Biochemist: The target is 3-hydroxyacyl-ACP dehydratase from a Bacteroidota bacterium: MKRISNPKINNEKMLIKGFYKIQKIRSHDSRISASIRLNPDHEVYKGHFPGQPVVPGVIQLQIVKEILEESLGQELHMGKVSSAKYLKIITPEKSGKLQITIDYQKTDEDAYKVNAIIGSGETIFTKVKMILK

The starting binder is a nanobody: QVQLQESGGGLVQPGGSLRLSCAASGSSFIVLIMGWYRQVPGKERELVATIDRNGSMTFADSARGRFTISRGNAKNTVYLQMNNLKPEDTAVYYCWSLILSGDLYNTWGQGTQVTVSS

A model of the two together, with the target as the first chain:
Amino acid sequence: MKRISNPKINNEKMLIKGFYKIQKIRSHDSRISASIRLNPDHEVYKGHFPGQPVVPGVIQLQIVKEILEESLGQELHMGKVSSAKYLKIITPEKSGKLQITIDYQKTDEDAYKVNAIIGSGETIFTKVKMILK
Amino acid sequence: QVQLQESGGGLVQPGGSLRLSCAASGSSFIVLIMGWYRQVPGKERELVATIDRNGSMTFADSARGRFTISRGNAKNTVYLQMNNLKPEDTAVYYCWSLILSGDLYNTWGQGTQVTVSS
């Protein structure tokens, strides 16, 4: 999705610069479905891990946050991570396209309870429960 | 750019312990992951341990059970407690961090020597 008002700067700030791109994003009834493409040549992989690129778990949480922010048009901050289950390692070589499903519920405290799944095809890599506010 | 400063290396006998410290400094940054790599001359750097901002940890097999990793109260400091040290743990230990500061990037410390010898 391309935005008009200086989108490169906003996308770079909202989306981790050069790490991934959103290919599709849909929102319906507090459920967001997104597809993203990872950049396998990102500098992160030189340190995480040399010779064996692996998407860091904390970056997966950041991506979920950024996708929700893009869909809501609203800046959010990481709150409590109630659960993060990293069931399978995500490598950019083998898992360059990911599907992310976010179910969210606005709470009484101007926060969002978020349940997210990161997968590819029938494979589930990560399940997350967290608060964004 | 964020700078990392290691300390706590030195000479220790086999079976001994050392505690390494690393502090990140700079302006307007978030530390996403901190950790330690080590390098023996003539070999590539290898992972020792990492800890992310949510407390999730990774250990190399050689460190599991003997080393612990923790973040300081300020969240920009990481500690590596190394117990039951062996001669094969001798290496230069580098602090490493994944930083978010507008951009996402790696940064490395200058290294601290750990020598395990009788």

With residues numbered sequentially along each chain, how does it sit?

Structural biologist: The structures and binding outcomes here are all predictions, with no measurements behind them. The binder's L32 and I33 in CDR1, and D52 and R53 in CDR2, gather around target V58. Framework Y37 hydrogen-bonds to the backbone of target G47, and framework L47 rests on target F49. In CDR3, W96 lies against target G47 and H48, L98 and L104 meet target V44 and I59, and N106 hydrogen-bonds to the backbone of target E43.

Biochemist: D103 in CDR3 lies against target K17. Does D103N raise binding?

Structural biologist: It does in the prediction, so it becomes the incumbent. N103 only grazes K17. Losing an acid beside a lysine is no obvious gain, and this contact doesn't explain the result.

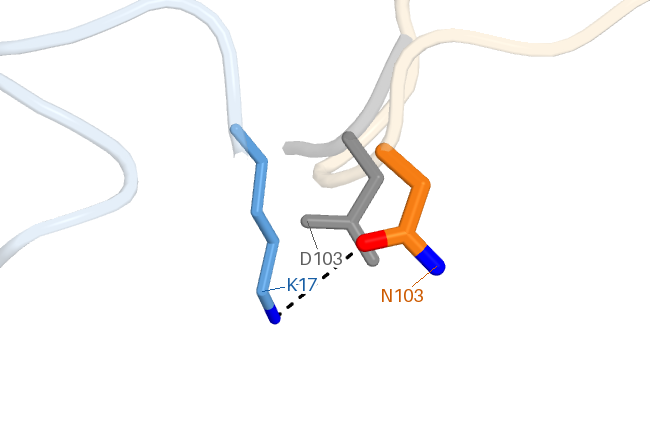
D103N near target K17, with the old side chain gray, the new one orange and target residues blue. These views use one predicted model apiece and draw its polar contacts as dashes; the text follows the consensus of the predictions, so the two can differ.

Biochemist: Binder N106 now hydrogen-bonds to the backbone of both target E43 and V44. Is N106I a downgrade?

Structural biologist: Yes, a large predicted downgrade. Isoleucine touches target V44 and G47, but its side chain cannot form hydrogen bonds, which probably accounts for the loss.

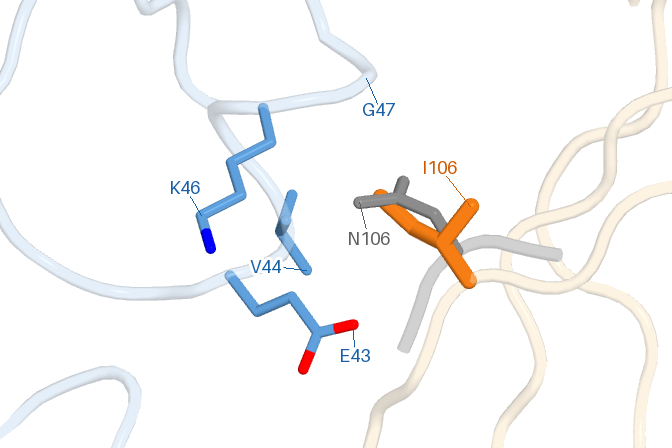
N106I with target E43, V44, K46 and G47.

Biochemist: Binder W96 covers target G47 and H48. Rank W96S plus N106A against the incumbent: which binds more strongly?

Structural biologist: The incumbent, by a wide predicted margin. The variant has no reliable placement. Losing both the broad ring and the hydrogen-bonding amide may undo CDR3's grip, though their effects can't be separated.

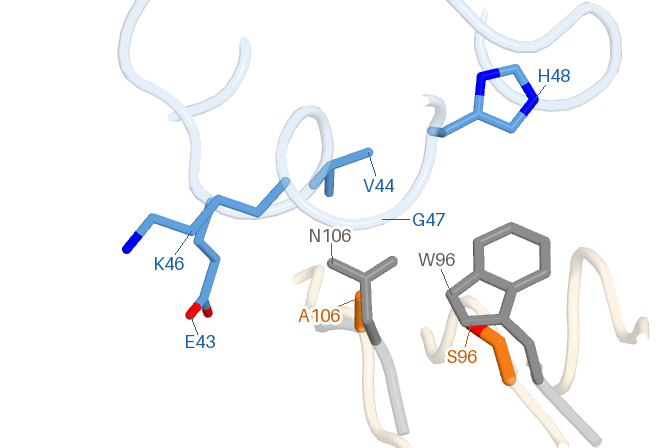
W96S and N106A with target E43, V44, G47 and H48.

Biochemist: At those same contacts, does W96T with N106S raise binding?

Structural biologist: It doesn't; predicted binding falls sharply, and the pose is uncertain. Small hydroxyl-bearing side chains presumably supply neither tryptophan's surface nor asparagine's reach.

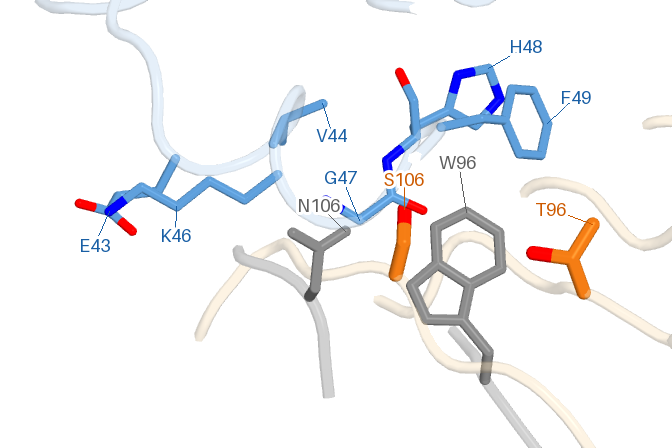
W96T and N106S with target E43, V44, G47, H48 and F49.

Biochemist: In CDR2, D52 contacts target V58, while N54 skims target V58, L61 and V81. Should D52L with N54A count as a step down?

Structural biologist: Yes, a steep one as modelled, with no dependable pose to inspect. The aspartate might help shape the loop, but that is conjecture, and either edit could be responsible.

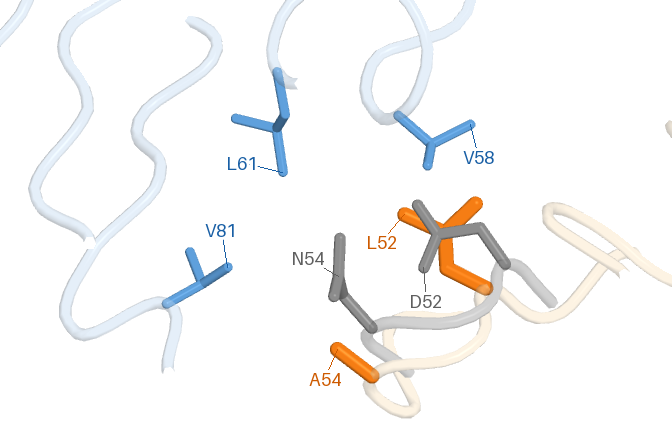
D52L and N54A with target V58, L61 and V81.

Biochemist: N106Y replaces the binder amide that bonds to the backbone of target E43 and V44. Which is stronger, this variant or the incumbent?

Structural biologist: The incumbent, by far, in the prediction. Tyrosine spreads over target E43, V44, K46 and G47 but loses the hydrogen bonds. Broader contact apparently cannot replace them.

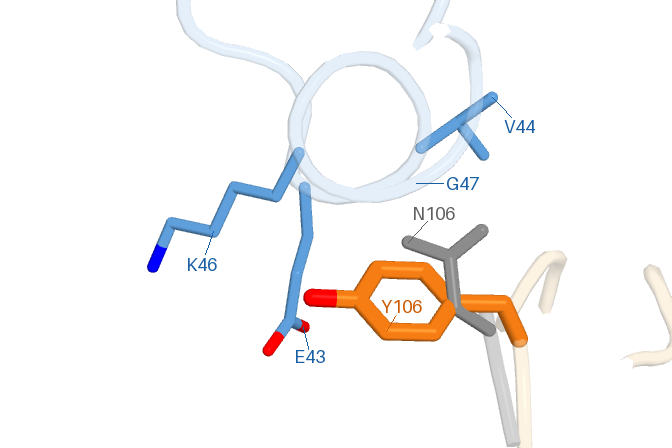
N106Y with target E43, V44, K46 and G47.

Biochemist: Binder L104 nestles among target I16, F19, H42, V44 and I59, and binder D52 lies against target V58. Does D52N with L104E raise binding?

Structural biologist: It doesn't; it greatly lowers predicted binding, so the incumbent still carries only D103N. The variant finds no convincing position. Burying glutamate's charge in that mostly hydrophobic pocket is probably costly, although D52N may contribute.

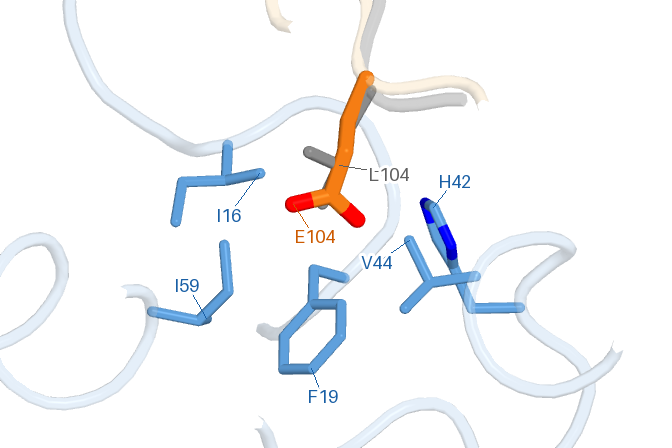
L104E, laid onto the earlier design's pose, with target I16, F19, H42, V44 and I59.

Biochemist: T58 in CDR2 has no lasting target contact, and binder N103 grazes target K17. Is T58K with N103R a downgrade?

Structural biologist: No, essentially a lateral move in the prediction, so the incumbent stays. Binder K58 lies on target F49, and R103 forms a salt bridge with target E43. Exposed salt bridges often gain little because water competes for the charges, which may apply here.

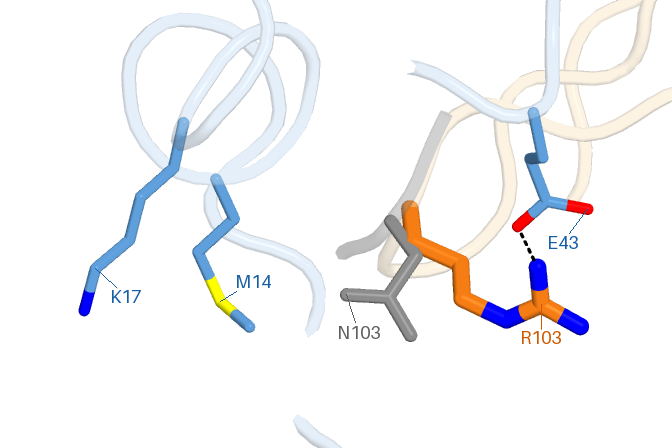
N103R with target M14, K17 and E43.

Biochemist: Like T58, G102 in CDR3 has no consistent partner on the target. Does T58K with G102R raise binding?

Structural biologist: It does, as computed, and both edits carry forward. K58 again meets target F49, plausibly laying its long side chain along the ring, while R102 just brushes target L15. Neither edit appears alone, so the credit belongs to the pair.

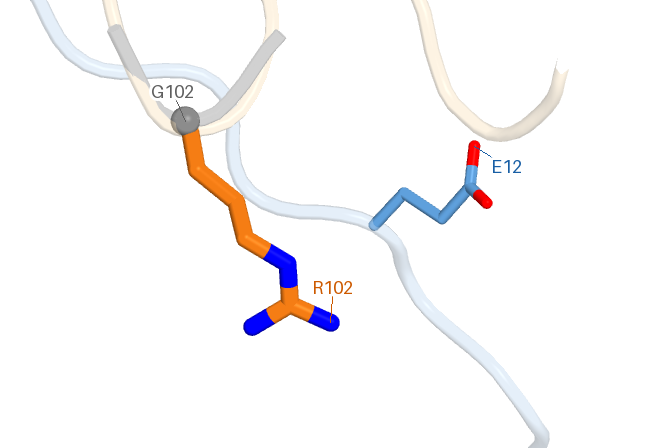
G102R with target E12.

Biochemist: S56 in CDR2 also lacks a stable contact. Is S56N a step down?

Structural biologist: No, predicted binding is about level, and the edit isn't kept. N56 brushes target Y86, while binder R53 loses contact with target V58, and binder L100 with target M14. These shifts seem to have little net effect.

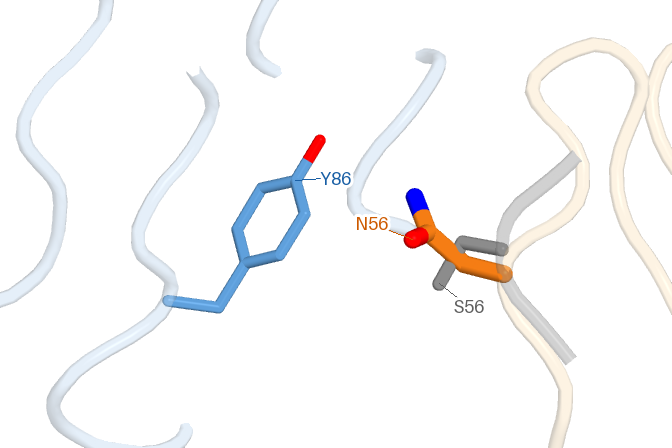
S56N with target Y86.

Biochemist: I33 in CDR1 sits on target P56 and V58, and S101 in CDR3 skims target M14. Which binds more strongly, I33W with S101W or the incumbent?

Structural biologist: The incumbent is expected to be much stronger. The variant cannot be placed with confidence. Tryptophan may overcrowd the space isoleucine fills, but either bulky addition could be responsible.

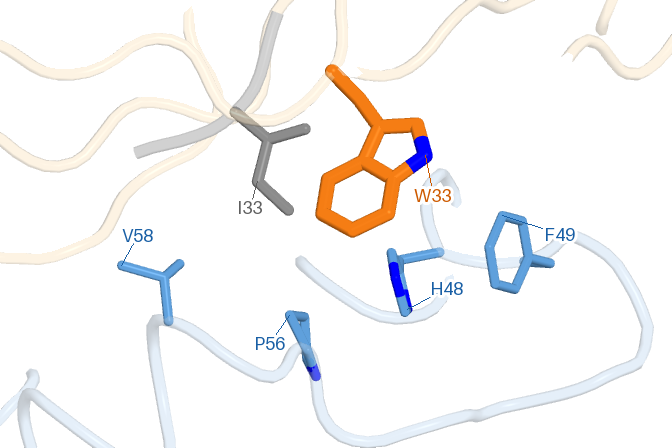
I33W with target H48, F49, P56 and V58.

Biochemist: Binder N54 now rests on target V81, and L104 occupies its pocket. Does N54D with L104I strengthen binding?

Structural biologist: It doesn't; modelled binding drops a long way. D54 has no steady partner, and I104 keeps target I16, V44 and I59 but loses F19 and H42. Binder N103 settles against target K17, while binder R53 and L100 let go of target V58 and M14. Isoleucine's earlier branch may fit the pocket poorly, and a charge may be unwelcome beside target V81.

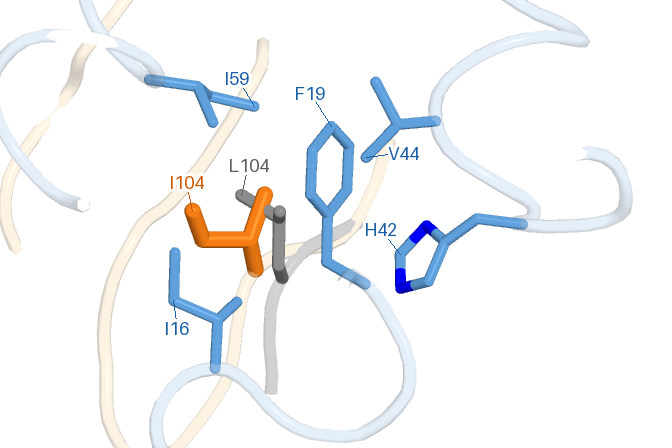
L104I with target I16, F19, H42, V44 and I59.

Biochemist: S28 in CDR1 lightly touches target M14. Should S28F count as a downgrade?

Structural biologist: Yes, it is predicted to be weaker. The ring finds no lasting contact, and binder L100 comes away from target M14. The edit seems to add hydrophobic surface without burying it against the target.

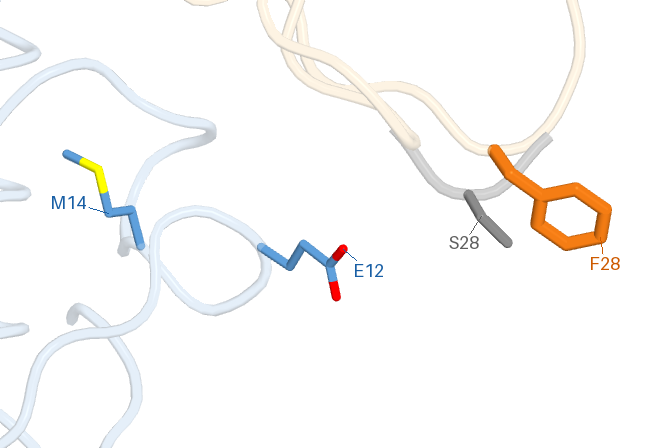
S28F with target E12 and M14.

Biochemist: Binder N54 contacts target V81, and L98 in CDR3 contacts target V44 and I59. Rank N54V with L98I against the incumbent.

Structural biologist: The variant appears stronger in the prediction and becomes the incumbent. V54 reaches target L61 as well as V81, while I98 keeps target V44 and trades I59 for H48. Valine plausibly suits its two aliphatic neighbours better than an amide does, though either edit could drive the gain.

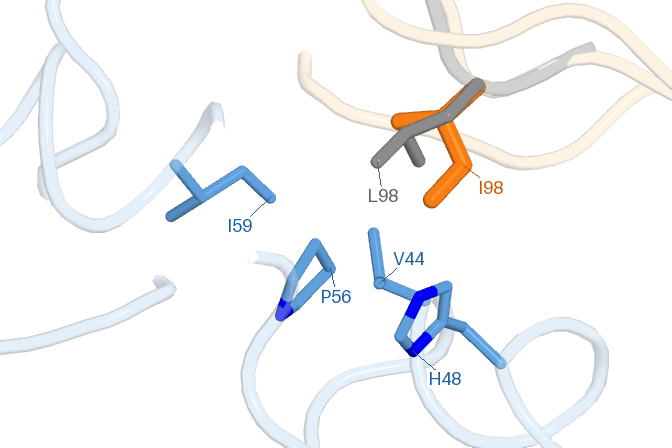
L98I with target V44, H48, P56 and I59.

Biochemist: Binder L104 still touches target I16, F19, H42, V44 and I59. Does L104M raise binding?

Structural biologist: It doesn't; predicted binding is flat, so leucine stays. Methionine loses target I16 but keeps the others, suggesting that a flexible hydrophobic chain can adapt to this pocket.

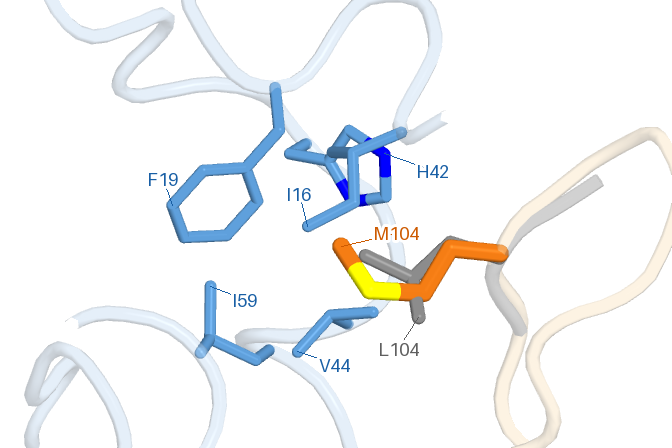
L104M with target I16, F19, H42, V44 and I59.

Biochemist: Which design comes out best overall?

Structural biologist: The one carrying N54V, T58K, L98I, G102R and D103N. It has a confidently modelled interface and is predicted to bind far better than the start: QVQLQESGGGLVQPGGSLRLSCAASGSSFIVLIMGWYRQVPGKERELVATIDRVGSMKFADSARGRFTISRGNAKNTVYLQMNNLKPEDTAVYYCWSIILSRNLYNTWGQGTQVTVSS

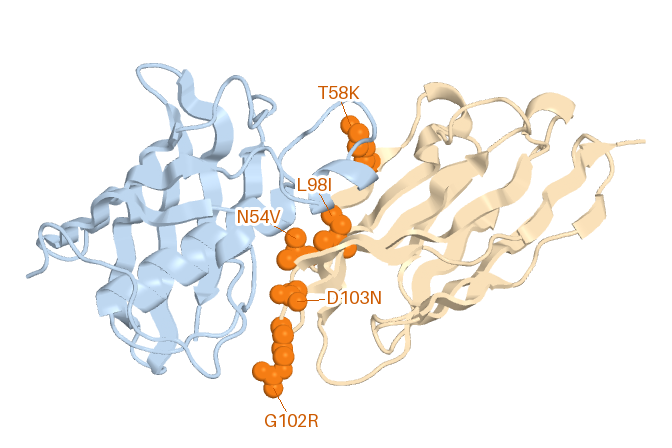
The final complex, with the target pale blue, the binder pale orange and side chains that differ from the start as orange spheres.

Biochemist: So what does this target want from a binder?

Structural biologist: Most clearly, the predictions favor asparagine at binder position 106, hydrogen-bonding to the backbone of target E43 and V44. They favor leucine or methionine at 104, in the pocket lined by target F19, H42, V44 and I59. They also support keeping binder W96 over target G47 and H48, and binder I33 and D52 against target V58, although that evidence comes from paired edits. Framework Y37 and L47 keep their contacts but are untested.

Around that core, the preferred binder has V54 against target L61 and V81, I98 against target V44 and H48, K58 on target F49, and R102 and N103 at the edge. Of these, only N103 earns its place alone.

The predictions argue against trading the hydrogen bonds at binder position 106 for bulk, or placing phenylalanine at 28. Less certainly, they warn against shrinking 96, adding tryptophans at 33 and 101, an acid at 54, and glutamate or isoleucine at 104.